# Side-chain requirements for a nanobody against an ArsR regulatory protein

A surface that mixes exposed hydrophobic groups with charged ones poses a double problem: a binder must cover the former without leaving the latter stripped of water and short of partners. The site considered here, on an ArsR regulatory protein from Burkholderiales, is of this kind, with leucine and phenylalanine side chains lying among carboxylates and arginines.

Target sequence: MEHATTQTASPRARPGAARAQRLQGSAGDLAVRVLKAMAHHERLVILCLLMDGELCVRDLERGVGMRQAALSQQLARLRAEDIVEADRQGRFMLYRIKTPQILAVVRALCSELAD

Starting nanobody (VHH) sequence: QVQLQESGGGLVQAGGSLRLSCAASGSTSRIFVMGWYRQAPGKEREFVAGITKFGTTEYADSVKGRFTISRDNAKNTVYLQMNSLKPEDTAVYYCAVALKRRSGYLYKSLSNADYWGQGTQVTVSS

The predicted pose of the binder on its target:
């Protein structure tokens, strides 16, 4: 008889406060590092191109409109910050966003601005 | 859903040329790789050529130098220009589309293509 569905309560009372408290630790440090890495026009475009899956360097060059040396510098920066990772498959070097958490941030940003 | 419409197949004499087209319609914004496979009677389907939305191409060794793949992203159409045709090129040619890259090699992405065309017959007479 006690099968009542509690759909209306403010079940997450102060959810903003709980999240803010959790961000004062290592999760916040990661978030700030990701935002700093994304605060560059070319790196942001690179990340938006990668949100749909991995790309080889040639596709990234063509998609961003950057020369190889400039692209390599930005990719090295993203890789050093653990934002992207690289994988060799035969003669190709493929880049991808490293974690689902980073991908979610990139996807949300690109959706809000590109839509 | 993506729908693929092939055209341009037919009968041609050895040494001749044909141009295949494949137009994609529907939800085309996510199309990443387009390409062609072919299947001769009694043989397995084999990769011919592929192209990414950024223009990166890949060809099977058997067609390099004779076939050229190209793509018009505004029309969501891929083309295969086939020159110096040989009787061995006789096959049904299938358009294939993948929404994402699965490998550095395009043939691996297209072997598990998300969409396939119905195929168009190419017959090369000697």
């Amino acid at each position: 008889m006690e099968h009542a569905t509690t759909q209306t309560a403010s079940p997450r009372a102060r959810p903003g406060a709980a999240r803010a408290q959790r961000l004062q630790g290592s999760a916040g440090d990661l978030a700030v590092r990701v935002l700093k890495a994304m605060a560059h026009h070319e790196r942001l475009v690179i990340l938006c191109l990668l949100m749909d899956g991995e790309l080889c360097v040639r596709d990234l060059e063509r998609g961003v409109g950057m020369r190889q040396a400039a692209l390599s510098q930005q990719l090295a920066r993203l890789r050093a910050e653990d934002i992207v990772e690289a994988d060799r498959q035969g003669r190709f070097m493929l880049y991808r966003i490293k974690t689902p958490q980073i991908l979610a941030v990139v996807r949300a940003l690109c959706s809000e601005l590109a839509d | 859903q993506v729908q693929l419409q092939e055209s341009g197949g037919g009968l041609v004499q050895a040494g001749g040329s044909l141009r295949l087209s494949c137009a994609a319609s529907g939800s085309t914004s996510r199309i990443f790789v387009m390409g062609w496979y072919r299947q001769a009677p009694g043989k397995e389907r084999e990769f011919v050529a592929g192209i990414t939305k950024f223009g990166t191409t890949e060809y099977a060794d058997s067609v390099k130098g004779r076939f050229t793949i190209s793509r018009d992203n505004a029309k969501n159409t891929v083309y295969l220009q086939m020159n110096s045709l040989k009787p061995e090129d006789t096959a049904v040619y299938y358009c294939a589309v993948a929404l994402k890259r699965r490998s550095g090699y395009l043939y691996k992405s297209l072997s598990n293509a998300d969409y396939w065309g119905q195929g168009t017959q190419v017959t090369v007479s000697s």

All structures and binding outcomes described here come from computation, and none has been measured. Residues are numbered sequentially along each chain, not by an antibody scheme. Each mutant carries one substitution in the binder and is compared with the parent, meaning the best design up to that point.

## CDR2 and the target's helical face

The first substitution, F54→V, replaces a binder ring that lies against target L49, L55, D59, R62 and G63, at a position that also forms a backbone hydrogen bond to R62. The mutant is predicted to bind more weakly than the parent. It cannot be placed reliably on the target, so its contacts are unknown, but a short, branched valine probably cannot span the surface that the ring covers.

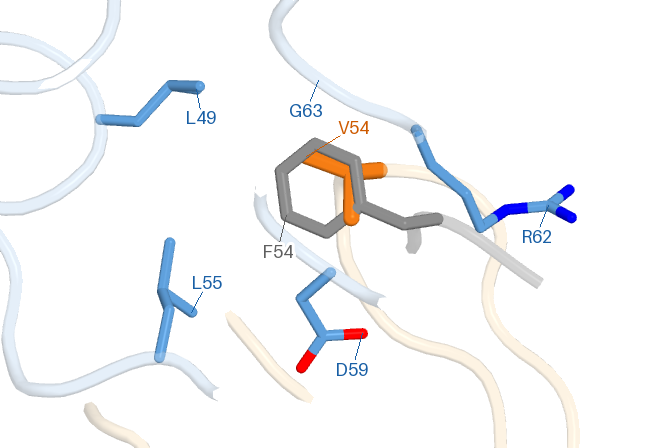
F54→V beside target L49, L55, D59, R62 and G63, with the old side chain in gray, the new one in orange and target residues in blue. Each close-up shows one of several predicted models, with close polar atoms joined by dashes; the description keeps to bonds found in a majority of the models.

G55→Y adds an aromatic side chain where the binder's backbone hydrogen-bonds to target R62. The calculation finds little to choose between mutant and parent, and glycine stays. The tyrosine's position is uncertain, and nothing suggests that its extra surface is put to use.

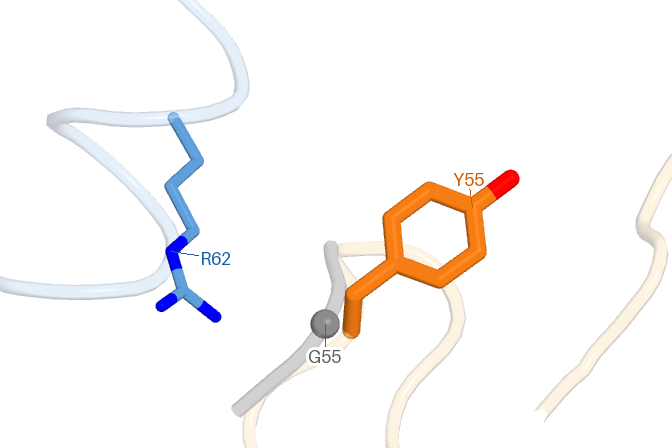
G55→Y, shown with target R62.

Binder T56 forms a hydrogen bond to target D59, and T56→F exchanges its small polar side chain for a phenyl-bearing one. This mutant scores below the parent. No dependable arrangement emerges for it, although losing a hydroxyl and adding bulk beside a carboxylate are both plausible costs.

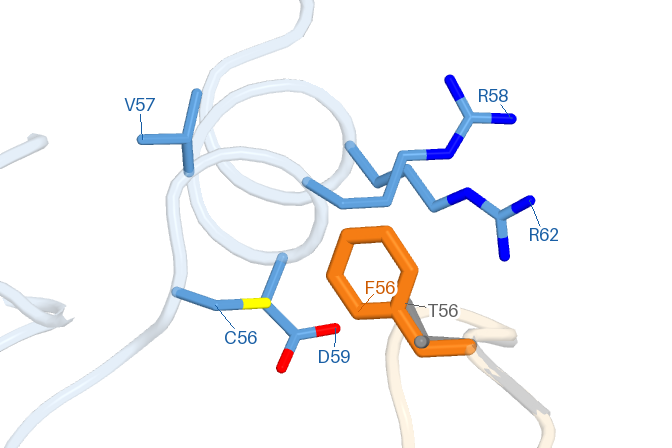
T56→F laid onto the parent's pose, with target C56, V57, R58, D59 and R62.

G55→D places an acidic residue at the binder's backbone contact with target R62. Predicted binding is essentially unchanged, and the parent is retained. A salt bridge to the arginine is conceivable, but the modelled complex is too uncertain to support one. Neither tyrosine nor aspartate moves the outcome, which suggests that the side chain here matters little in this parent.

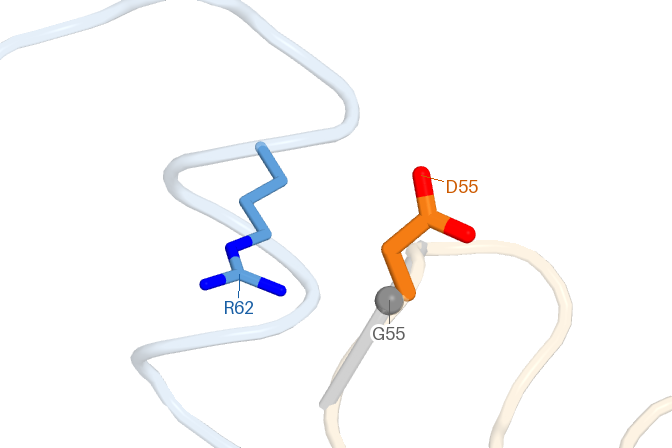
G55→D, shown with target R62.

## Basic residues of CDR3

In CDR3, binder R102 only grazes target E54 and Q89, and R102→K keeps its charge while changing the group that carries it. The mutant scores level with the parent and is not carried forward. Lysine retains a faint contact with Q89, consistent with a peripheral position where either cation serves.

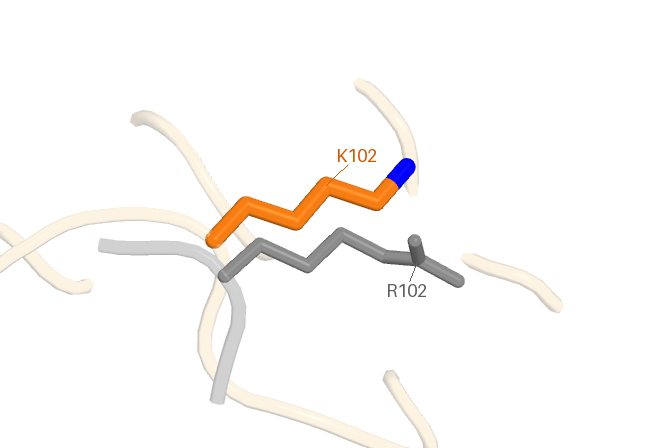
R102→K, with no target residue near enough to be drawn.

The reverse exchange, K108→R, affects a binder lysine that has no persistent contact with the target. It is strongly favored by the calculation, and the mutant becomes the parent. The arginine itself only brushes target Q89, but the nanobody shifts on the site. Binder T56 now rests against target F92, the backbone of binder T57 hydrogen-bonds to target R91, and binder K100 bonds to the backbone of target E54. Lost in exchange are a salt bridge from binder R101 to target D59 and a backbone hydrogen bond from binder G104 to target Q89. The gain probably reflects this reseating, though the arginine's light contact does not explain how it comes about.

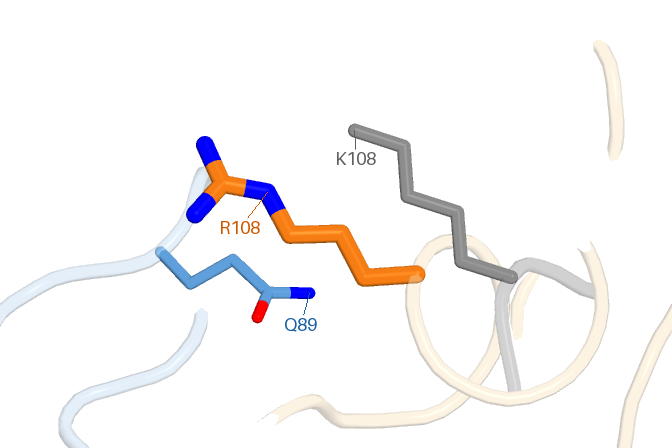
K108→R, shown with target Q89.

## CDR2 around target D59

In the new parent, binder T56 sits against target C56 and F92 while hydrogen-bonding to D59. T56→N offers an amide in place of its hydroxyl and methyl groups. The mutant is predicted to bind far more weakly, and its placement is unresolved. Polarity alone appears insufficient, perhaps because threonine presents a donor and a small nonpolar surface at just the spacing required.

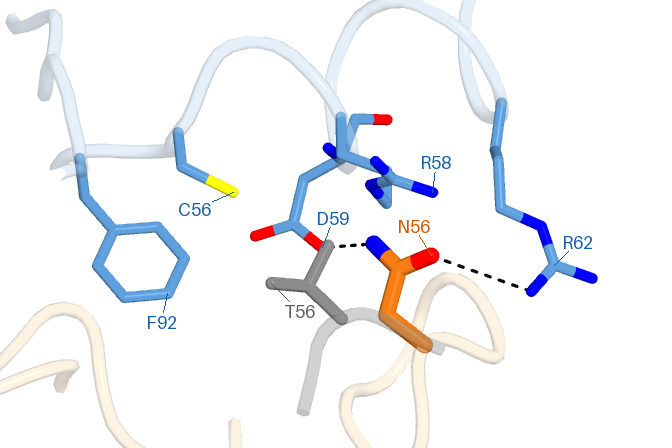
T56→N among target C56, R58, D59, R62 and F92.

T56→W puts an indole into the same space between target C56, D59 and F92. It scores far below the parent, again without a trustworthy structure. Tryptophan may simply be too large. Taken with phenylalanine and asparagine, the result suggests that this position depends on both the compact shape and the hydroxyl of threonine.

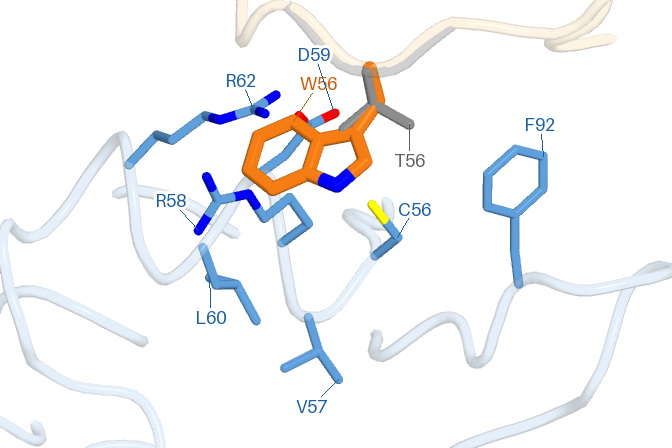
T56→W laid onto the parent's pose, with target C56, V57, R58, D59, L60, R62 and F92.

Binder F54 now covers target L55, D59 and G63 and keeps its backbone bond to R62. F54→L preserves hydrophobic character in an aliphatic side chain. The calculation strongly disfavors it and yields no reliable set of contacts. Since valine also falls short, the likely requirement is a broad, flat ring, which can lie close to the helix where target G63 has no side chain.

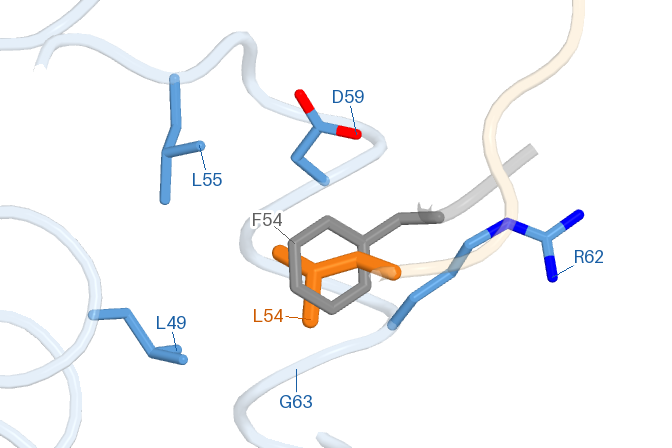
F54→L beside target L49, L55, D59, R62 and G63.

## CDR3 along the acidic loop and the strands

Binder R102 engages target E54 in this parent through a hydrogen bond between their backbones, and R102→G removes its side chain altogether. The mutant is predicted to bind more tightly and becomes the parent, with R108 retained. Glycine makes only glancing contact with target G53 and E54, and the bond from binder K100 to the E54 backbone disappears, so the contacts do not account for the gain. One possibility is that glycine allows a loop conformation less accessible to either arginine or lysine.

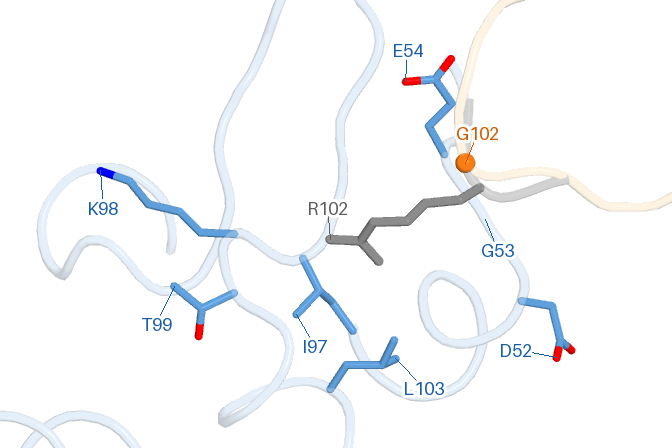
R102→G with target D52, G53, E54, I97, K98, T99 and L103.

Y105→K replaces a binder tyrosine that lies against target L55, C56, F92 and L94. The tyrosine also hydrogen-bonds to target D59 and the C56 backbone, while its own backbone bonds to target Q89. The mutant scores far below the parent. Lysine merely skims target E54, and binder L106 loses its contact with target F92. Binder Y107 moves onto target L55 and C56 and bonds to the C56 backbone, without making up the deficit. The site seems to need a ring and a hydroxyl together, which a flexible cation cannot supply even near acidic residues.

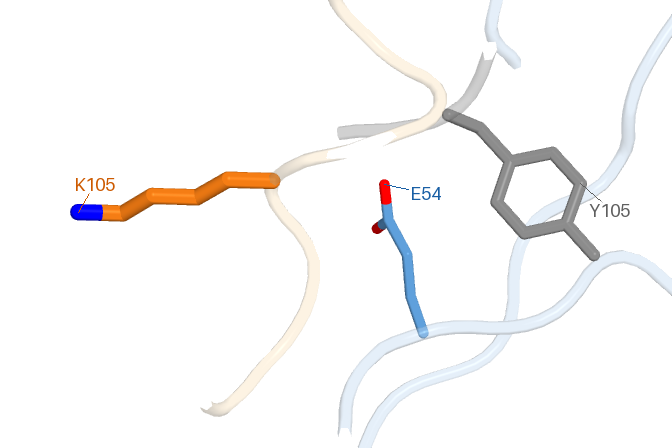
Y105→K with target E54, the parent laid onto the mutant's pose.

Binder S109 has no lasting contact with the target, and S109→R gives it a long, basic side chain. The calculation favors this mutant, so R109 joins G102 and R108 in the parent. The arginine finds no regular partner either, leaving the result unexplained by contacts. Longer-range attraction to the site's carboxylates or an effect on loop shape could contribute.

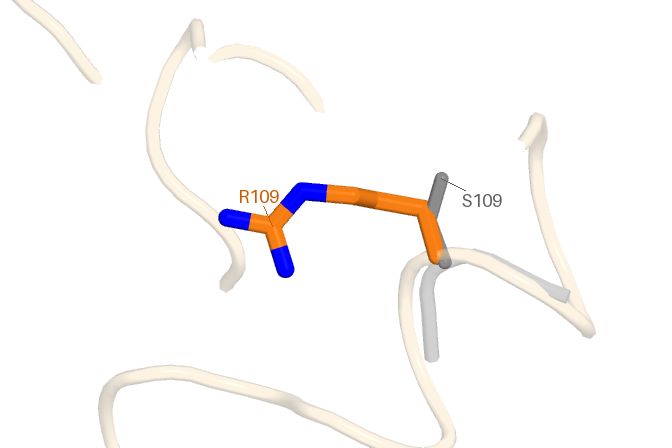
S109→R, with no target residue within drawing range.

By this stage binder R108 rests against target Q89, and R108→E reverses its charge. Predicted binding is much weaker. Glutamate holds no stable contact, and the nanobody shifts: binder F54 reaches target L49, while binder R101 bonds to the L49 backbone and meets target D52. Binder F54 and T56 both lose their hydrogen bonds to target R62, and T56 leaves target F92. A CDR3 substitution thus alters CDR2 contacts, suggesting that position 108 helps set the orientation of the whole binder.

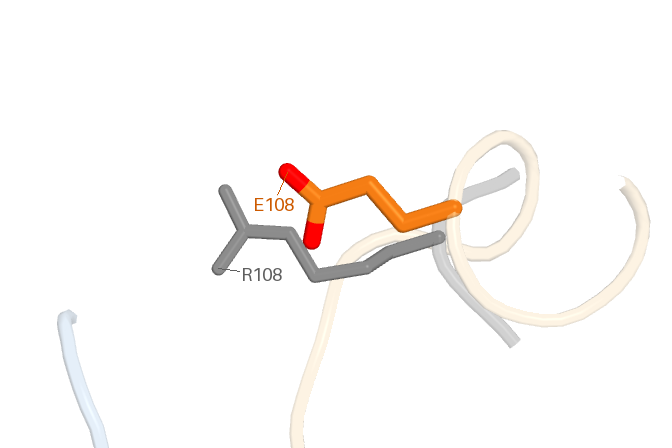
R108→E, the parent laid onto the mutant's pose, with no target residue close enough to show.

L106→P exchanges a binder leucine that leans on target F92 for a cyclic residue. The mutant is disfavored by the calculation. Proline makes no sustained contact with the target, so the likely cost is lost hydrophobic contact, possibly compounded by its restriction of the backbone.

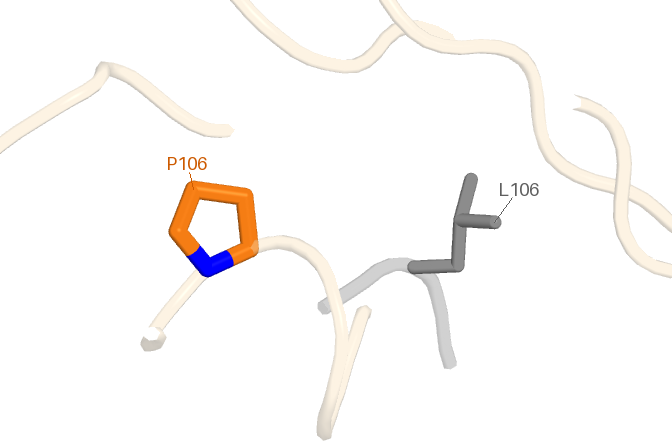
L106→P, the parent laid onto the mutant's pose, with no target residue near enough to appear.

The neighboring binder residue, Y107, has only a slight contact with target Q89, and Y107→R makes it basic. The two designs score about the same, and tyrosine is kept. Arginine does not settle on the target, although binder Y105 gains a contact with target E54. With Y105 in place, the ring at position 107 appears to contribute little.

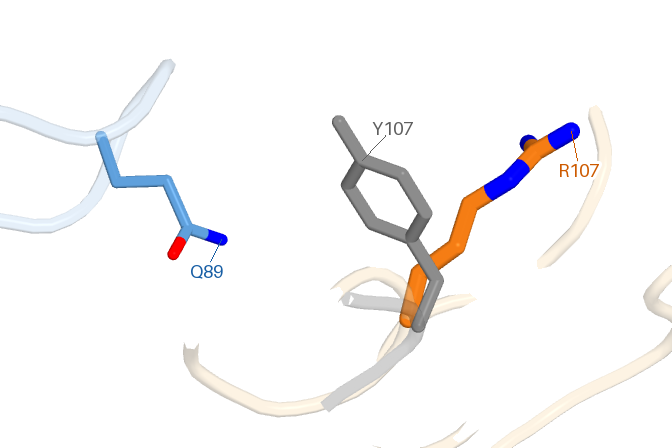
Y107→R, shown with target Q89.

K100→N shortens and neutralizes a binder lysine that lies against target D52. The calculation shows no clear preference, and the parent stands. Asparagine maintains the contact with D52, while binder E58 loses its contact with target F92. Despite the adjacent carboxylate, the lysine's charge seems dispensable.

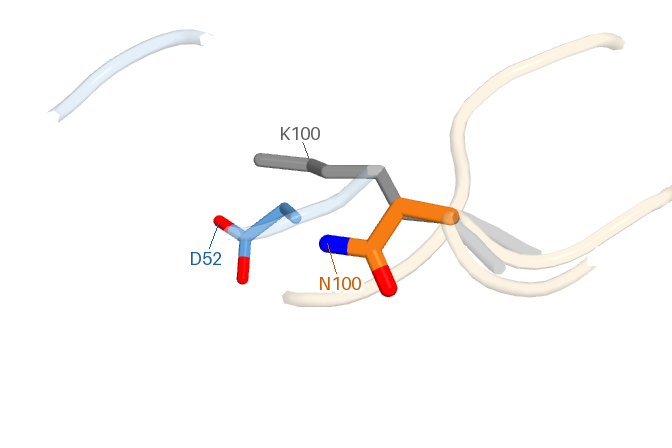
K100→N, shown with target D52.

## Charged positions facing target F92 and Q89

In CDR2, binder E58 sits against target F92, and E58→R replaces the acid with a longer, basic residue. The mutant is predicted to bind far more weakly, and its geometry on the target is undetermined. Loss of the F92 contact alone is an unlikely cause, since the K100→N mutant loses it with no evident penalty. Added bulk, or repulsion from nearby target R91, is a more plausible explanation.

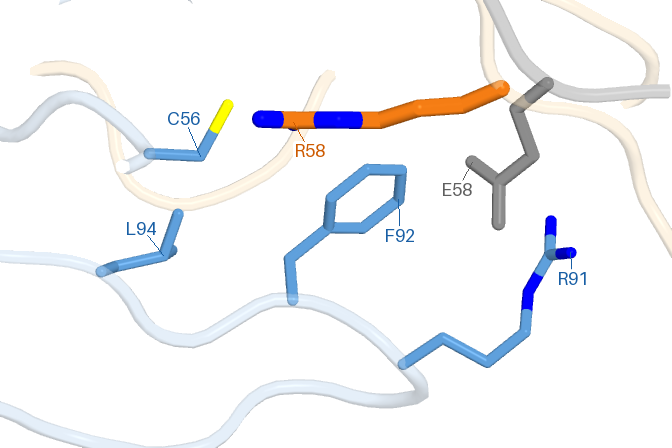
E58→R among target C56, R91, F92 and L94.

R108→D puts a short carboxylate side chain in place of the binder arginine that contacts target Q89. The mutant scores far below the parent. Aspartate has no consistent partner, and the nanobody moves, bringing binder T52, F54 and T56 against target D59, L49 and R58, respectively. Binder T56 gives up its bond to target R62 and its contact with F92, and binder T57 loses its backbone bond to target R91. Both acids therefore disturb the seating of CDR2. Because lysine also scores well below arginine, the preference probably involves the shape or reach of the guanidinium group as well as its charge.

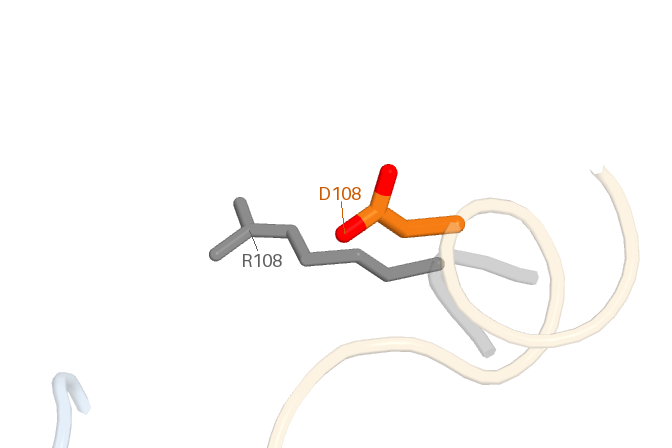
R108→D, the parent laid onto the mutant's pose, with no target residue close enough to be drawn.

## The interface as a whole

The best design combines K108→R, R102→G and S109→R. It is predicted to bind far more tightly than the starting nanobody, and its interface is modelled with moderate confidence.

Final sequence: QVQLQESGGGLVQAGGSLRLSCAASGSTSRIFVMGWYRQAPGKEREFVAGITKFGTTEYADSVKGRFTISRDNAKNTVYLQMNSLKPEDTAVYYCAVALKRGSGYLYRRLSNADYWGQGTQVTVSS

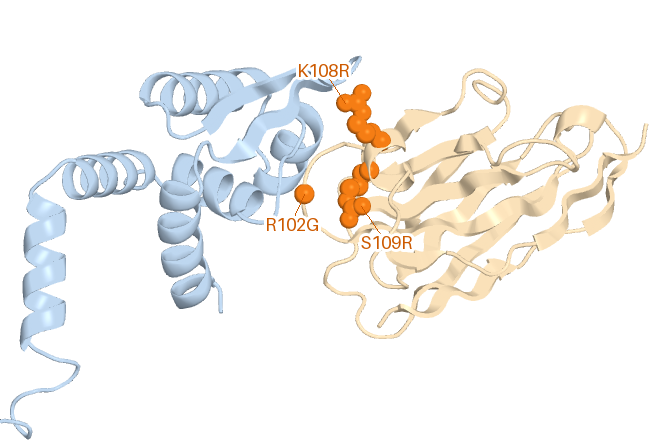
The final complex, with the target in pale blue, the binder in pale orange and the side chains that differ from the start as orange spheres.

The predictions favor a binder built around aromatic residues at positions 54 and 105 and a threonine at 56. Binder F54 covers target L55 and the helical surface at D59, R62 and G63. Binder Y105 lies across target L55, C56, F92 and L94 while satisfying nearby polar groups, and binder T56 hydrogen-bonds to target D59 and R62 while touching F92. Around this core, the calculation prefers leucine to proline at binder position 106 and glutamate to arginine at 58, both next to target F92. Binder F32, T52 and T57 add contacts with target L55, D59 and R91, respectively, but their importance is untested.

The predicted gains arise at CDR3 positions with little direct contact: arginine at 108 above all, then glycine at 102 and arginine at 109. They do not amount to a general preference for positive charge, since removing it at 102 is favored, and removing it at 100 or adding it at 107 makes little difference. Binder position 55 is similarly indifferent to the substitutions tried in the starting design. What the predictions advise against is an aliphatic replacement for F54, an amide or aromatic residue in place of T56, lysine for Y105, proline at 106, arginine at 58, and an acidic side chain at 108.